# Nanobody substitutions at the surface of a bacterial RelE/StbE-family toxin

The target is a type II toxin-antitoxin system mRNA interferase toxin of the RelE/StbE family, from bacteria.

Target sequence: MLKLSYTSQFKRDYKRYEHNKTVVDALQEALNKLITEIPLPAKYKDHQLKGNLNNCRECHLTPDVLLLYRIQDEVLILVRIGTHSNLFN

Starting nanobody, numbered sequentially from its first residue: QVQLVESGGGLVQAGGSLRLSCAASGNIPIIYEMGWYRQTPGSQRELVATIQGVAFEGAGNTNYVDSVKGRFTISGDNAKNTVYLQMSSLKPEDTAVYYCNLVNLLSTDEDEGNYWGQGTQVTVSS

Folding the sequences together gives this model.
């Protein structure tokens, strides 16, 4: 089981979504799978990012809202949450 | 907006066992840490054990103070929003009021997201 960590930017990003039940429920399911190292269901479209973010992965909590995360040294690190334009603009 | 209710305390002889329960209700955050602290009269509350994330399907990461390692076990039950402290090989120095604590790890305010129960007495007789 991985340890959980998160960035200060993730905490700020999350505040926008904390009352969005659809996003929160998807995030909870994703975290439960990721922390126990069970593959995410296909609907999350989980994949590794390229380039300077190549140690990060991305999954879709909803069609519009993404979770950026990294697994390093037995730690699941939540990096960002937001829309594609918010994260990559 | 989280209420914590402890139960399971009581009087037990040295070498005995007790199981404490802490049921959480209200607006429980998705990323949190729960724990048990204890306090004797005239002393500060001391950490006993913590467990990260009852909202996760499996047991989260746990930590223990050295004096209870191998004797106490913290665990959680997601279906009941409850954490447990299984105490074994109890010693008179374990006598204290035990408090349940929940911390919302995603709170941005230092004073928010930190909740305490009212405590349960554990008394270990020699």
């Amino acid at each position: 089981m991985l340890k959980l960590s998160y960035t200060s930017q993730f905490k700020r990003d999350y505040k926008r979504y904390e009352h969005n039940k659809t996003v929160v429920d998807a995030l909870q399911e994703a975290l439960n799978k990721l922390i126990t190292e069970i593959p995410l269901p296909a609907k999350y479209k989980d994949h590794q990012l390229k380039g300077n973010l190549n140690n990060c992965r991305e999954c879709h909590l909803t069609p519009d809202v993404l979770l950026l995360y990294r697994i390093q040294d037995e730690v699941l690190i939540l990096v960002r949450i937001g829309t594609h334009s918010n994260l990559f603009n | 907006q989280v209420q914590l209710v402890e139960s399971g305390g009581g009087l037990v002889q040295a070498g005995g066992s007790l199981r404490l329960s802490c049921a959480a209700s209200g607006n429980i955050p998705i990323i949190y840490e729960m724990g048990w602290y204890r306090q004797t009269p005239g002393s500060q509350r001391e950490l006993v054990a913590t467990i990260q994330g009852v909202a996760f399907e499996g047991a989260g990461n746990t930590n223990y103070v050295d004096s209870v390692k191998g004797r106490f076990t913290i665990s959680g039950d997601n279906a009941k929003n409850t954490v447990y402290l299984q105490m074994s090989s109890l010693k008179p120095e374990d006598t204290a009021v035990y408090y349940c604590n929940l911390v919302n790890l995603l709170s941005t305010d230092e004073d928010e997201g930190n909740y305490w129960g009212q405590g349960t007495q554990v008394t270990v007789s020699s």

The structures, contacts and binding outcomes described here are all computed; none has been measured in an experiment.

## CDR3 and CDR1 beside the target's L4 and Y6

The starting nanobody serves as the first current lead. One variant carries two substitutions: F to I at position 56 in CDR2, the second variable loop, and L to W at position 106 in CDR3, the third. F56 has no steady contact with the target, while L106 packs against the target's Y6, F10 and Y14. Predicted affinity falls sharply, and the lead is unchanged. The model no longer places the complex dependably, so no contacts can be read for I56 or W106. A likely reason is that tryptophan is too bulky for the space leucine fills among those three aromatic rings, though the pair of edits leaves the blame unassigned.

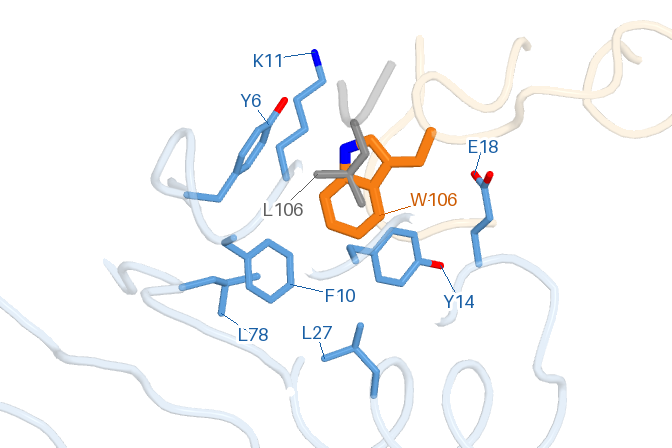
Close-up of L106W, with the old side chain in gray, the new one in orange and target residues, including Y6, F10 and Y14, in blue. In every panel, a dashed line is a polar contact in that particular model; the discussion ignores those that don't recur across predictions.

In CDR1, the binder's I31 sits against two target leucines, L4 and L31. The substitution is I to Y at position 31, alone. It is expected to hurt binding badly, and I31 stays. The predicted complex loses its reliable placement, which leaves Y31 without contacts to interpret. Tyrosine is larger than isoleucine and brings a polar hydroxyl, so it probably suits this greasy, leucine-lined spot poorly.

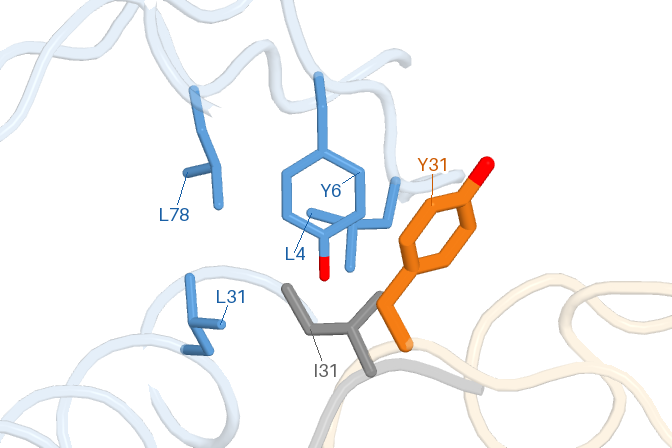
Close-up of I31Y in the binder, with target residues L4, Y6, L31 and L78.

Back in CDR3, L105 does two jobs: its side chain packs against the target's Y6, and its backbone makes a hydrogen bond to the same residue. This variant changes L to I at position 105. Predicted affinity falls, by a plain rather than drastic margin, and leucine is kept. No trustworthy arrangement emerges for I105. Since the two side chains contain the same atoms, branched differently, the inference is that shape matters here as well as greasiness.

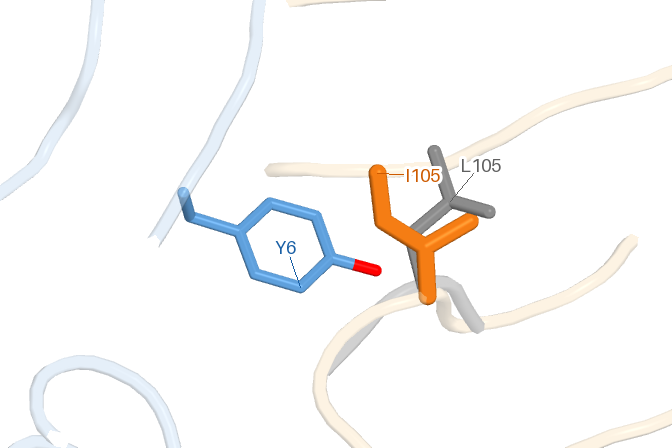
Close-up of L105I in the binder, with the target's Y6.

Position 31 is tested again, this time with I to T. The isoleucine being replaced is the one packed on the target's L4 and L31. Threonine is expected to hurt, and the current lead stands. Once more the model cannot settle the complex, so T31's contacts are unknown. Threonine is smaller and carries a hydroxyl, and it would probably offer the two leucines less nonpolar surface.

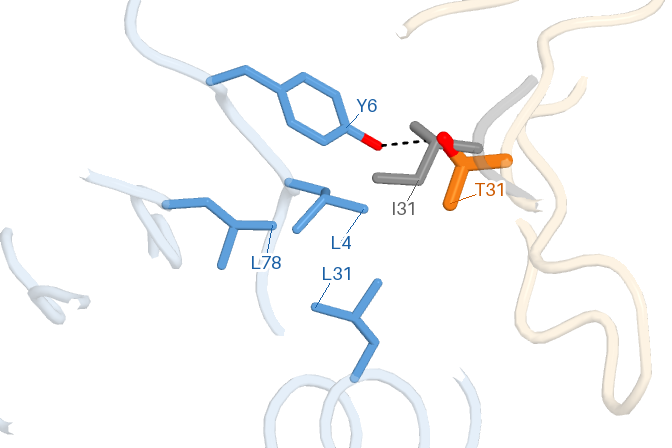
Close-up of I31T in the binder, with target residues L4, Y6, L31 and L78.

## CDR2 and the middle of CDR3

Two substitutions arrive together here: F to L at position 56 and S to M at position 107. F56 makes no steady contact with the target. S107, in CDR3, uses its backbone to hydrogen-bond to the target's K11. The outcome is a plain drop in predicted affinity, and neither change is kept. With no confident placement of the complex, the contacts cannot say which edit matters more. Any residue at 107 has a backbone, so the loss of serine's side chain is not an obvious explanation.

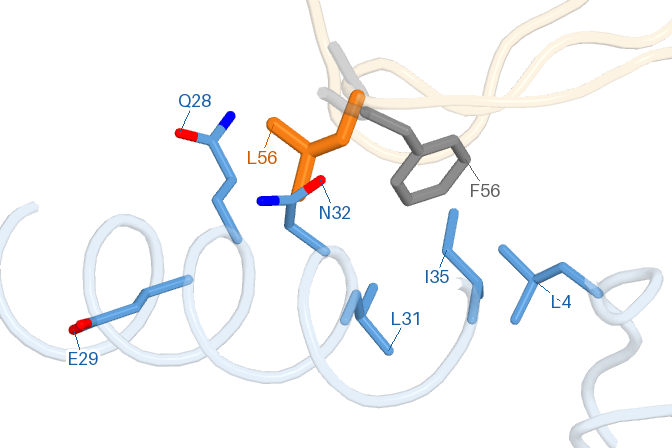
Close-up of F56L in the binder, with target residues including Q28, L31, N32 and I35.

Position 106 returns with a single change, L to Y. The leucine nestles among the target's Y6, F10 and Y14. Predicted affinity falls a long way, so L106 remains in the lead. The modelled complex is again too uncertain to show what Y106 touches. Tyrosine is aromatic like its would-be neighbours, but it is also bulkier and more polar than leucine, which may be what this nonpolar contact cannot absorb.

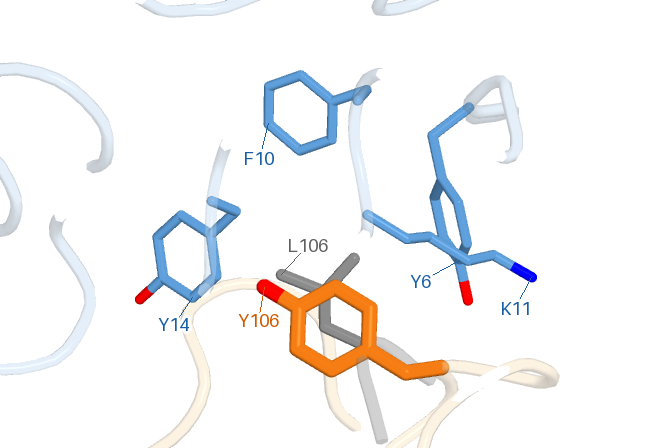
Close-up of L106Y in the binder, with target residues Y6, F10, K11 and Y14.

Another variant pairs A to G at position 55 with E to K at position 57, both in CDR2. A55 only grazes the target's Q28 and N32, while E57 rests against N32. Predicted affinity rises, and both substitutions enter the current lead. G55 loses even its light contact, and K57 still lies against N32. The contacts therefore change too little to explain the gain, and the variant cannot show whether the glycine, the reversed charge or both are responsible.

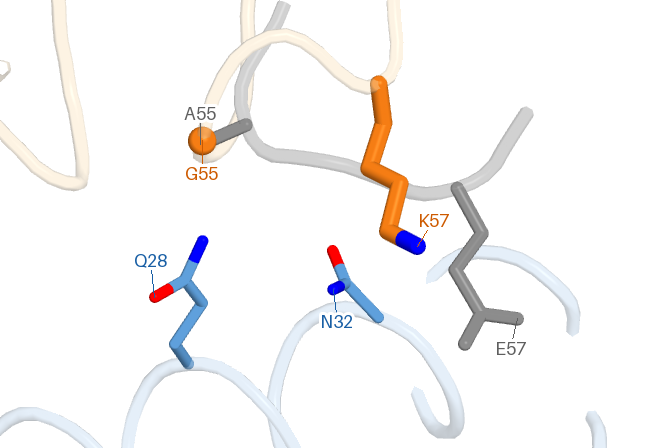
Close-up of E57K and A55G in the binder, with target residues Q28 and N32.

## CDR1, the far side of CDR3 and V54

From this new lead, one variant combines I to V at position 30 with T to M at position 108. I30, in CDR1, packs on the target's Y14, L27 and Q28. T108, in CDR3, hydrogen-bonds to the target's K15. The pair is expected to help, and both changes are carried forward. V30 keeps L27 and Q28 but gives up Y14, while M108 exchanges the hydrogen bond for packing on K11 and K15. Methionine's flexible, nonpolar chain can plausibly lie along the greasy stretches of the lysine side chains, though the two edits are not separated.

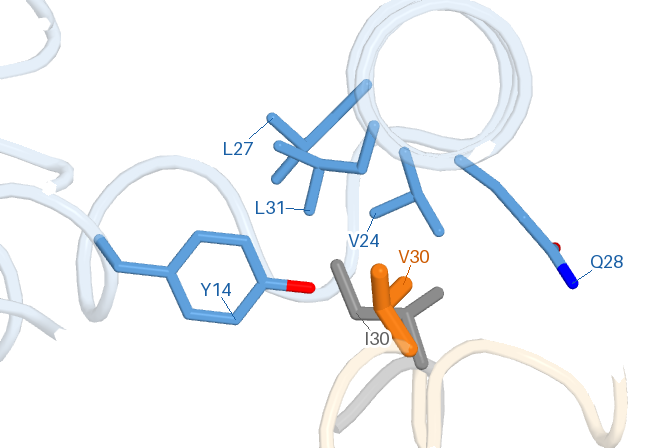
Close-up of I30V in the binder, with target residues Y14, V24, L27, Q28 and L31.

The following pair is P to S at position 29 in CDR1 and V to I at position 54 in CDR2. P29 has no steady target contact, whereas V54 packs on the target's L31 and I35. Predicted affinity drops steeply, and the lead keeps P29 and V54. S29 still touches nothing steadily. I54 holds on to L31, picks up L4 and N32, and loses I35; nearby, V30 gains Y14 but loses L27. The larger isoleucine may disturb the packing around it, but the serine's share is unknown.

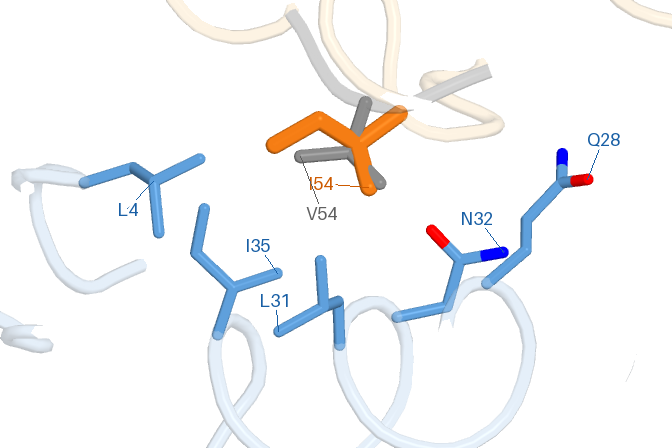
Close-up of V54I in the binder, with target residues L4, Q28, L31, N32 and I35.

## Positions 31, 105 and 107 with their partners

In the current lead, I31 packs on the target's L4, Y6 and L31, and S107 lies only lightly against K11. The variant changes I to Y at position 31 and S to A at position 107. Predicted affinity falls heavily, and both original residues stay. No dependable contacts remain to be read. Tyrosine alone was also strongly unfavorable at position 31, so its size and polarity are a reasonable suspect, while the effect of A107 stays unresolved.

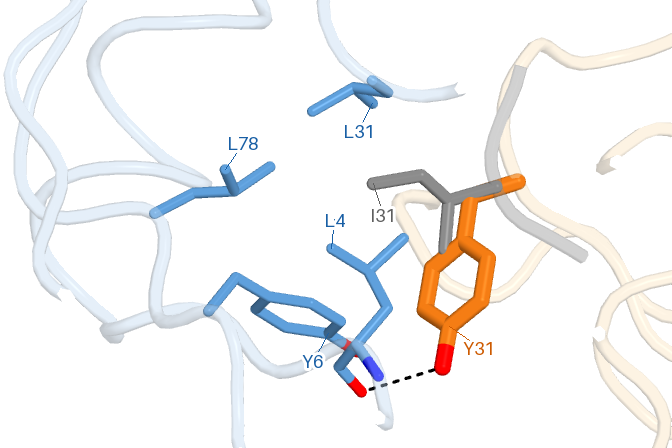
Close-up of I31Y in the binder, with target residues L4, Y6, L31 and L78.

A different pair puts L to Y at position 105 beside S to R at position 107. L105 contributes packing and a backbone hydrogen bond, both to the target's Y6; S107 makes its slight contact with K11. The computed result is much worse, and the lead does not change. The complex has no reliable placement. Arginine would bring a positive charge close to the positively charged K11, a plausible source of repulsion, but the bulkier Y105 could be equally at fault.

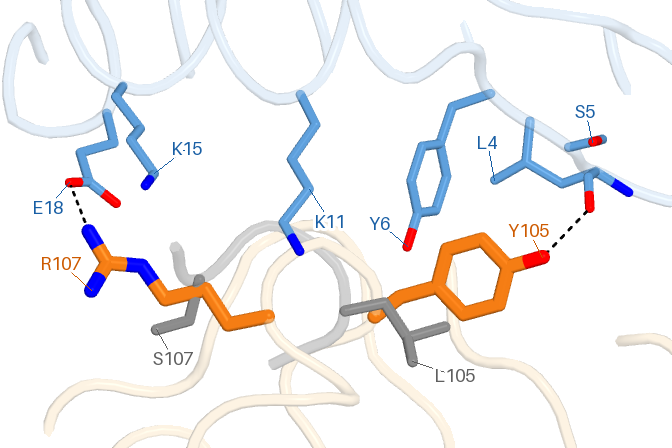
Close-up of L105Y and S107R in the binder, with target residues including Y6, K11 and K15.

V to I at position 54 reappears, now with N to D at position 104 in CDR3. V54 packs on the target's L31 and I35, and N104 has no steady contact. The pair is expected to hurt, plainly but less severely than the earlier pair containing I54, and V54 is retained. D104 also lacks a steady contact. I54 keeps both of valine's partners and adds L4 and N32, so more contacts do not bring a better prediction here. The contacts leave that result unexplained.

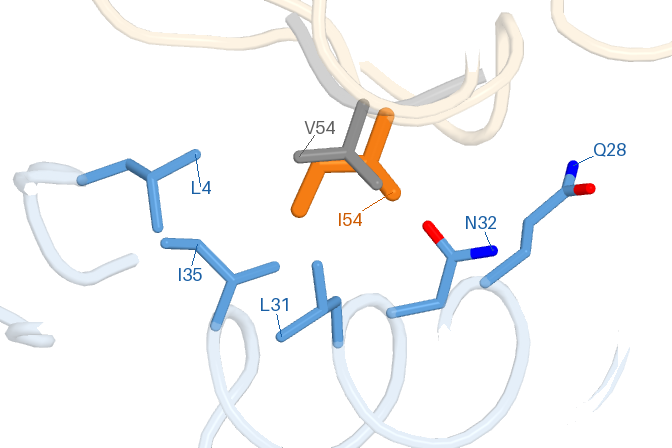
Close-up of V54I in the binder, with target residues L4, Q28, L31, N32 and I35.

K to R at position 57 and L to Y at position 105 form another variant. K57 packs on the target's N32, and L105 both packs on Y6 and hydrogen-bonds to it through its backbone. Predicted affinity falls far below that of the lead, which stays as it was. Neither new residue can be placed with confidence. Arginine keeps lysine's positive charge, so tyrosine's extra bulk at 105 seems the likelier problem, though the pair does not prove it.

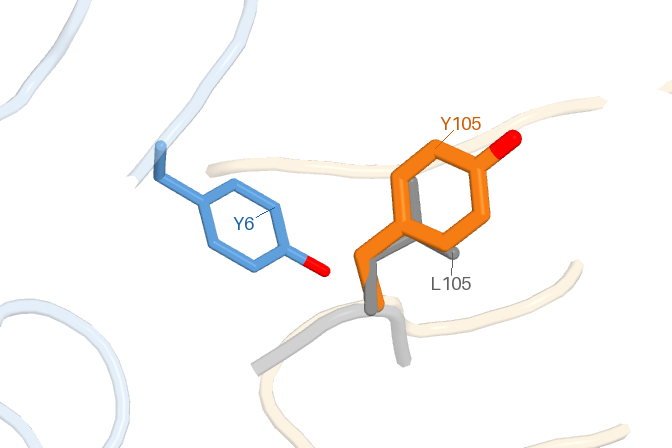
Close-up of L105Y in the binder, with the target's Y6.

## Y32 and its CDR1 neighbours

Y32 lies in CDR1, beside I31 in sequence, but has no steady contact with the target. A single substitution changes Y to G at this position. Predicted affinity rises by a large margin, and G32 joins the current lead. The glycine touches nothing steadily either, so the effect must be indirect: V30 gains contact with the target's V24, and V54 gains Q28 and N32. Removing a large side chain may let the binder's neighbouring residues settle more closely, though the contacts do not show how.

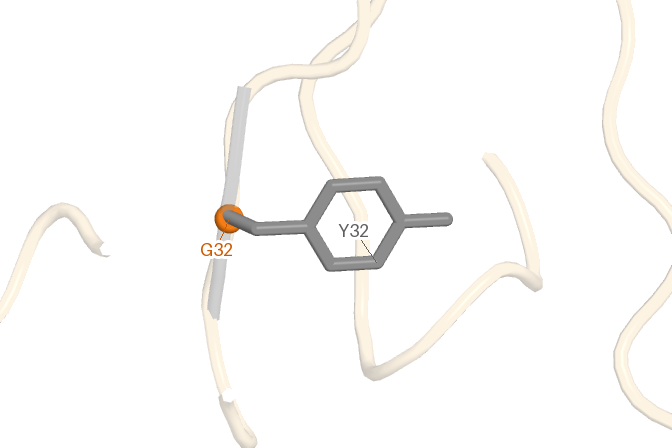
Close-up of Y32G in the binder, where no target residue is close enough to be drawn.

With G32 in place, I31 packs on the target's L4 and L31. L105 packs on Y6, and its backbone hydrogen-bonds to both Y6 and K11. One variant replaces I with Y at position 31 and L with K at position 105. It is expected to hurt severely, and neither substitution is adopted. The placement of the complex becomes unreliable. Lysine would put a positive charge where leucine offers a nonpolar surface, near the target's own K11, and tyrosine has already fared badly at 31; their separate shares cannot be told.

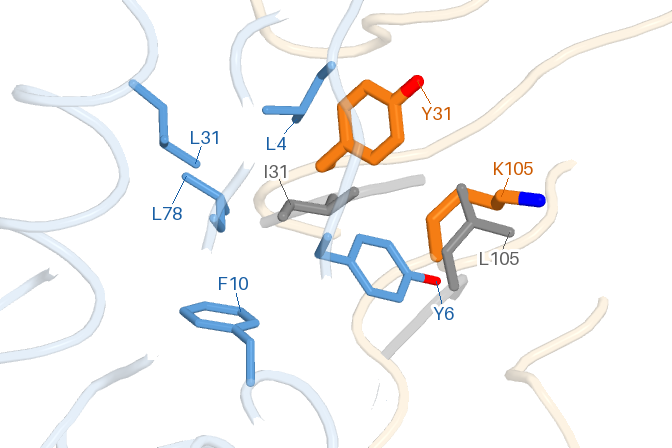
Close-up of I31Y and L105K in the binder, with target residues including L4, Y6 and L31.

## CDR2 glycines and the V30 contact

Two CDR2 glycines change together: G to D at position 55 and G to M at position 58. G55 brushes the target's Q28, and G58 lightly meets M1 and I35. Predicted affinity falls greatly, and both glycines remain. D55 makes only slight contact with Q28 and N32, and M58 with M1 alone. Meanwhile V30 loses V24, and V54 loses Q28 and N32, the same contacts that appeared with G32. Added side chains probably crowd this close-fitting stretch, but which one does more harm is unclear.

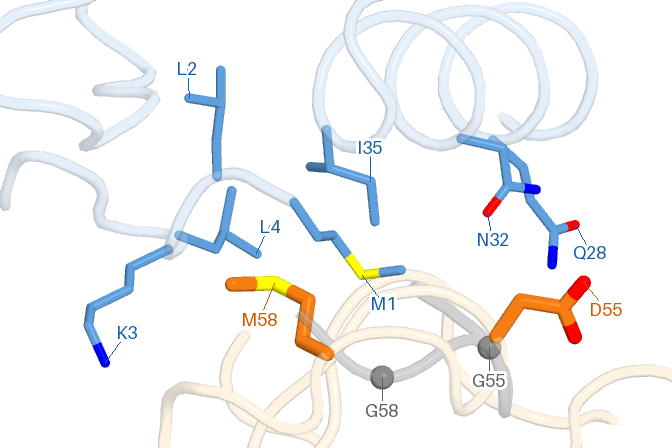
Close-up of G58M and G55D in the binder, with target residues including M1, Q28, N32 and I35.

This variant joins V to T at position 30 with L to D at position 105. V30 packs on the target's V24, L27 and Q28; L105 packs on Y6 and uses its backbone to hydrogen-bond to Y6 and K11. Predicted affinity falls far, and the lead is retained. T30 keeps only Q28. D105 still packs on and hydrogen-bonds to Y6, and its backbone bond to K11 survives. Elsewhere, V54 and K57 each lose I35, and G60 loses a backbone-to-backbone hydrogen bond with L2. Threonine's polarity plausibly suits V24 and L27 less well than valine does, but aspartate may also contribute.

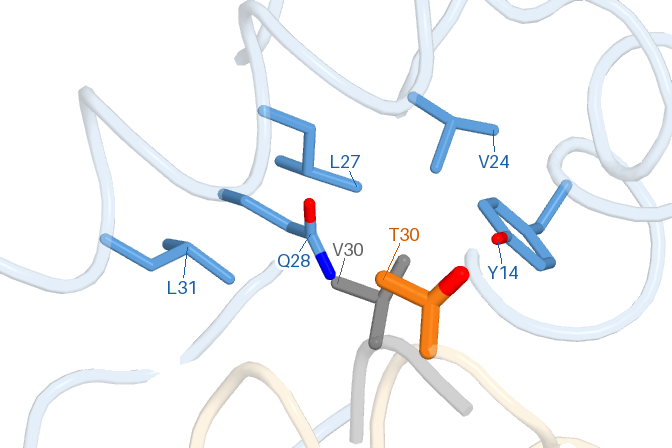
Close-up of V30T in the binder, with target residues Y14, V24, L27, Q28 and L31.

## The best design and what this target wants

The best design overall is the lead that carries A55G, E57K, I30V, T108M and Y32G. Its predicted affinity is far higher than that of the starting nanobody.

Best design: QVQLVESGGGLVQAGGSLRLSCAASGNIPVIGEMGWYRQTPGSQRELVATIQGVGFKGAGNTNYVDSVKGRFTISGDNAKNTVYLQMSSLKPEDTAVYYCNLVNLLSMDEDEGNYWGQGTQVTVSS

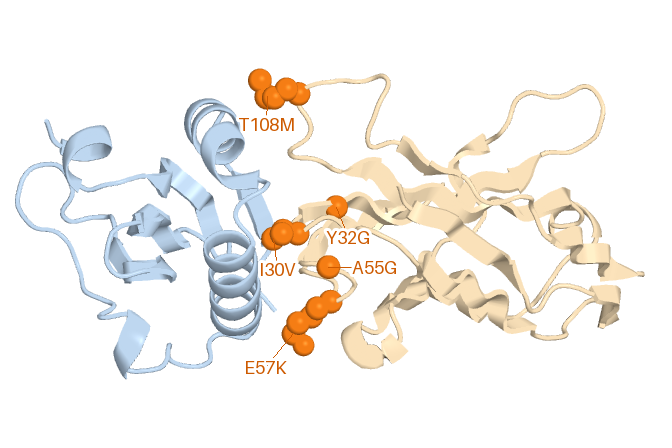
The whole final complex, with the target in pale blue, the binder in pale orange and the side chains that differ from the start as orange spheres.

The predictions favor a binder that meets this target with compact, nonpolar side chains. I31 covers the target's L4 and L31, and L106 fits among Y6, F10 and Y14. At 31, both threonine and tyrosine do worse on their own; at 106, tyrosine does much worse alone, and tryptophan does so in a pair. L105 packs on Y6 while its backbone bonds to Y6 and K11. Even isoleucine is unfavorable there, and tyrosine, lysine and aspartate all appear in much poorer pairs.

V30 and V54 cover the neighbouring helix surface around V24, L27, Q28, L31, N32 and I35. Valine is the favored choice at both, although the evidence against threonine at 30 and isoleucine at 54 comes only from paired edits. Lysine at 57 and methionine at 108 belong to improved pairs, so each is a reasonable choice rather than a proven cause.

Small residues matter too. Glycine at 32 is strongly favored despite touching nothing, and glycines at 55 and 58 are best left alone, since filling both together is predicted to be costly. S107 is also worth keeping: its backbone bonds to K11, and every pair that changes it does worse, though none isolates its role. Two untested residues complete the contact: G60 pairs backbone to backbone with L2, while N61 packs on K3 and its side chain hydrogen-bonds to the backbone of L4.

What to avoid, on these predictions, is extra bulk, polarity or charge at positions 31, 105 and 106, and new side chains on the CDR2 glycines. A longer contact list is not enough by itself, as isoleucine at 54 shows.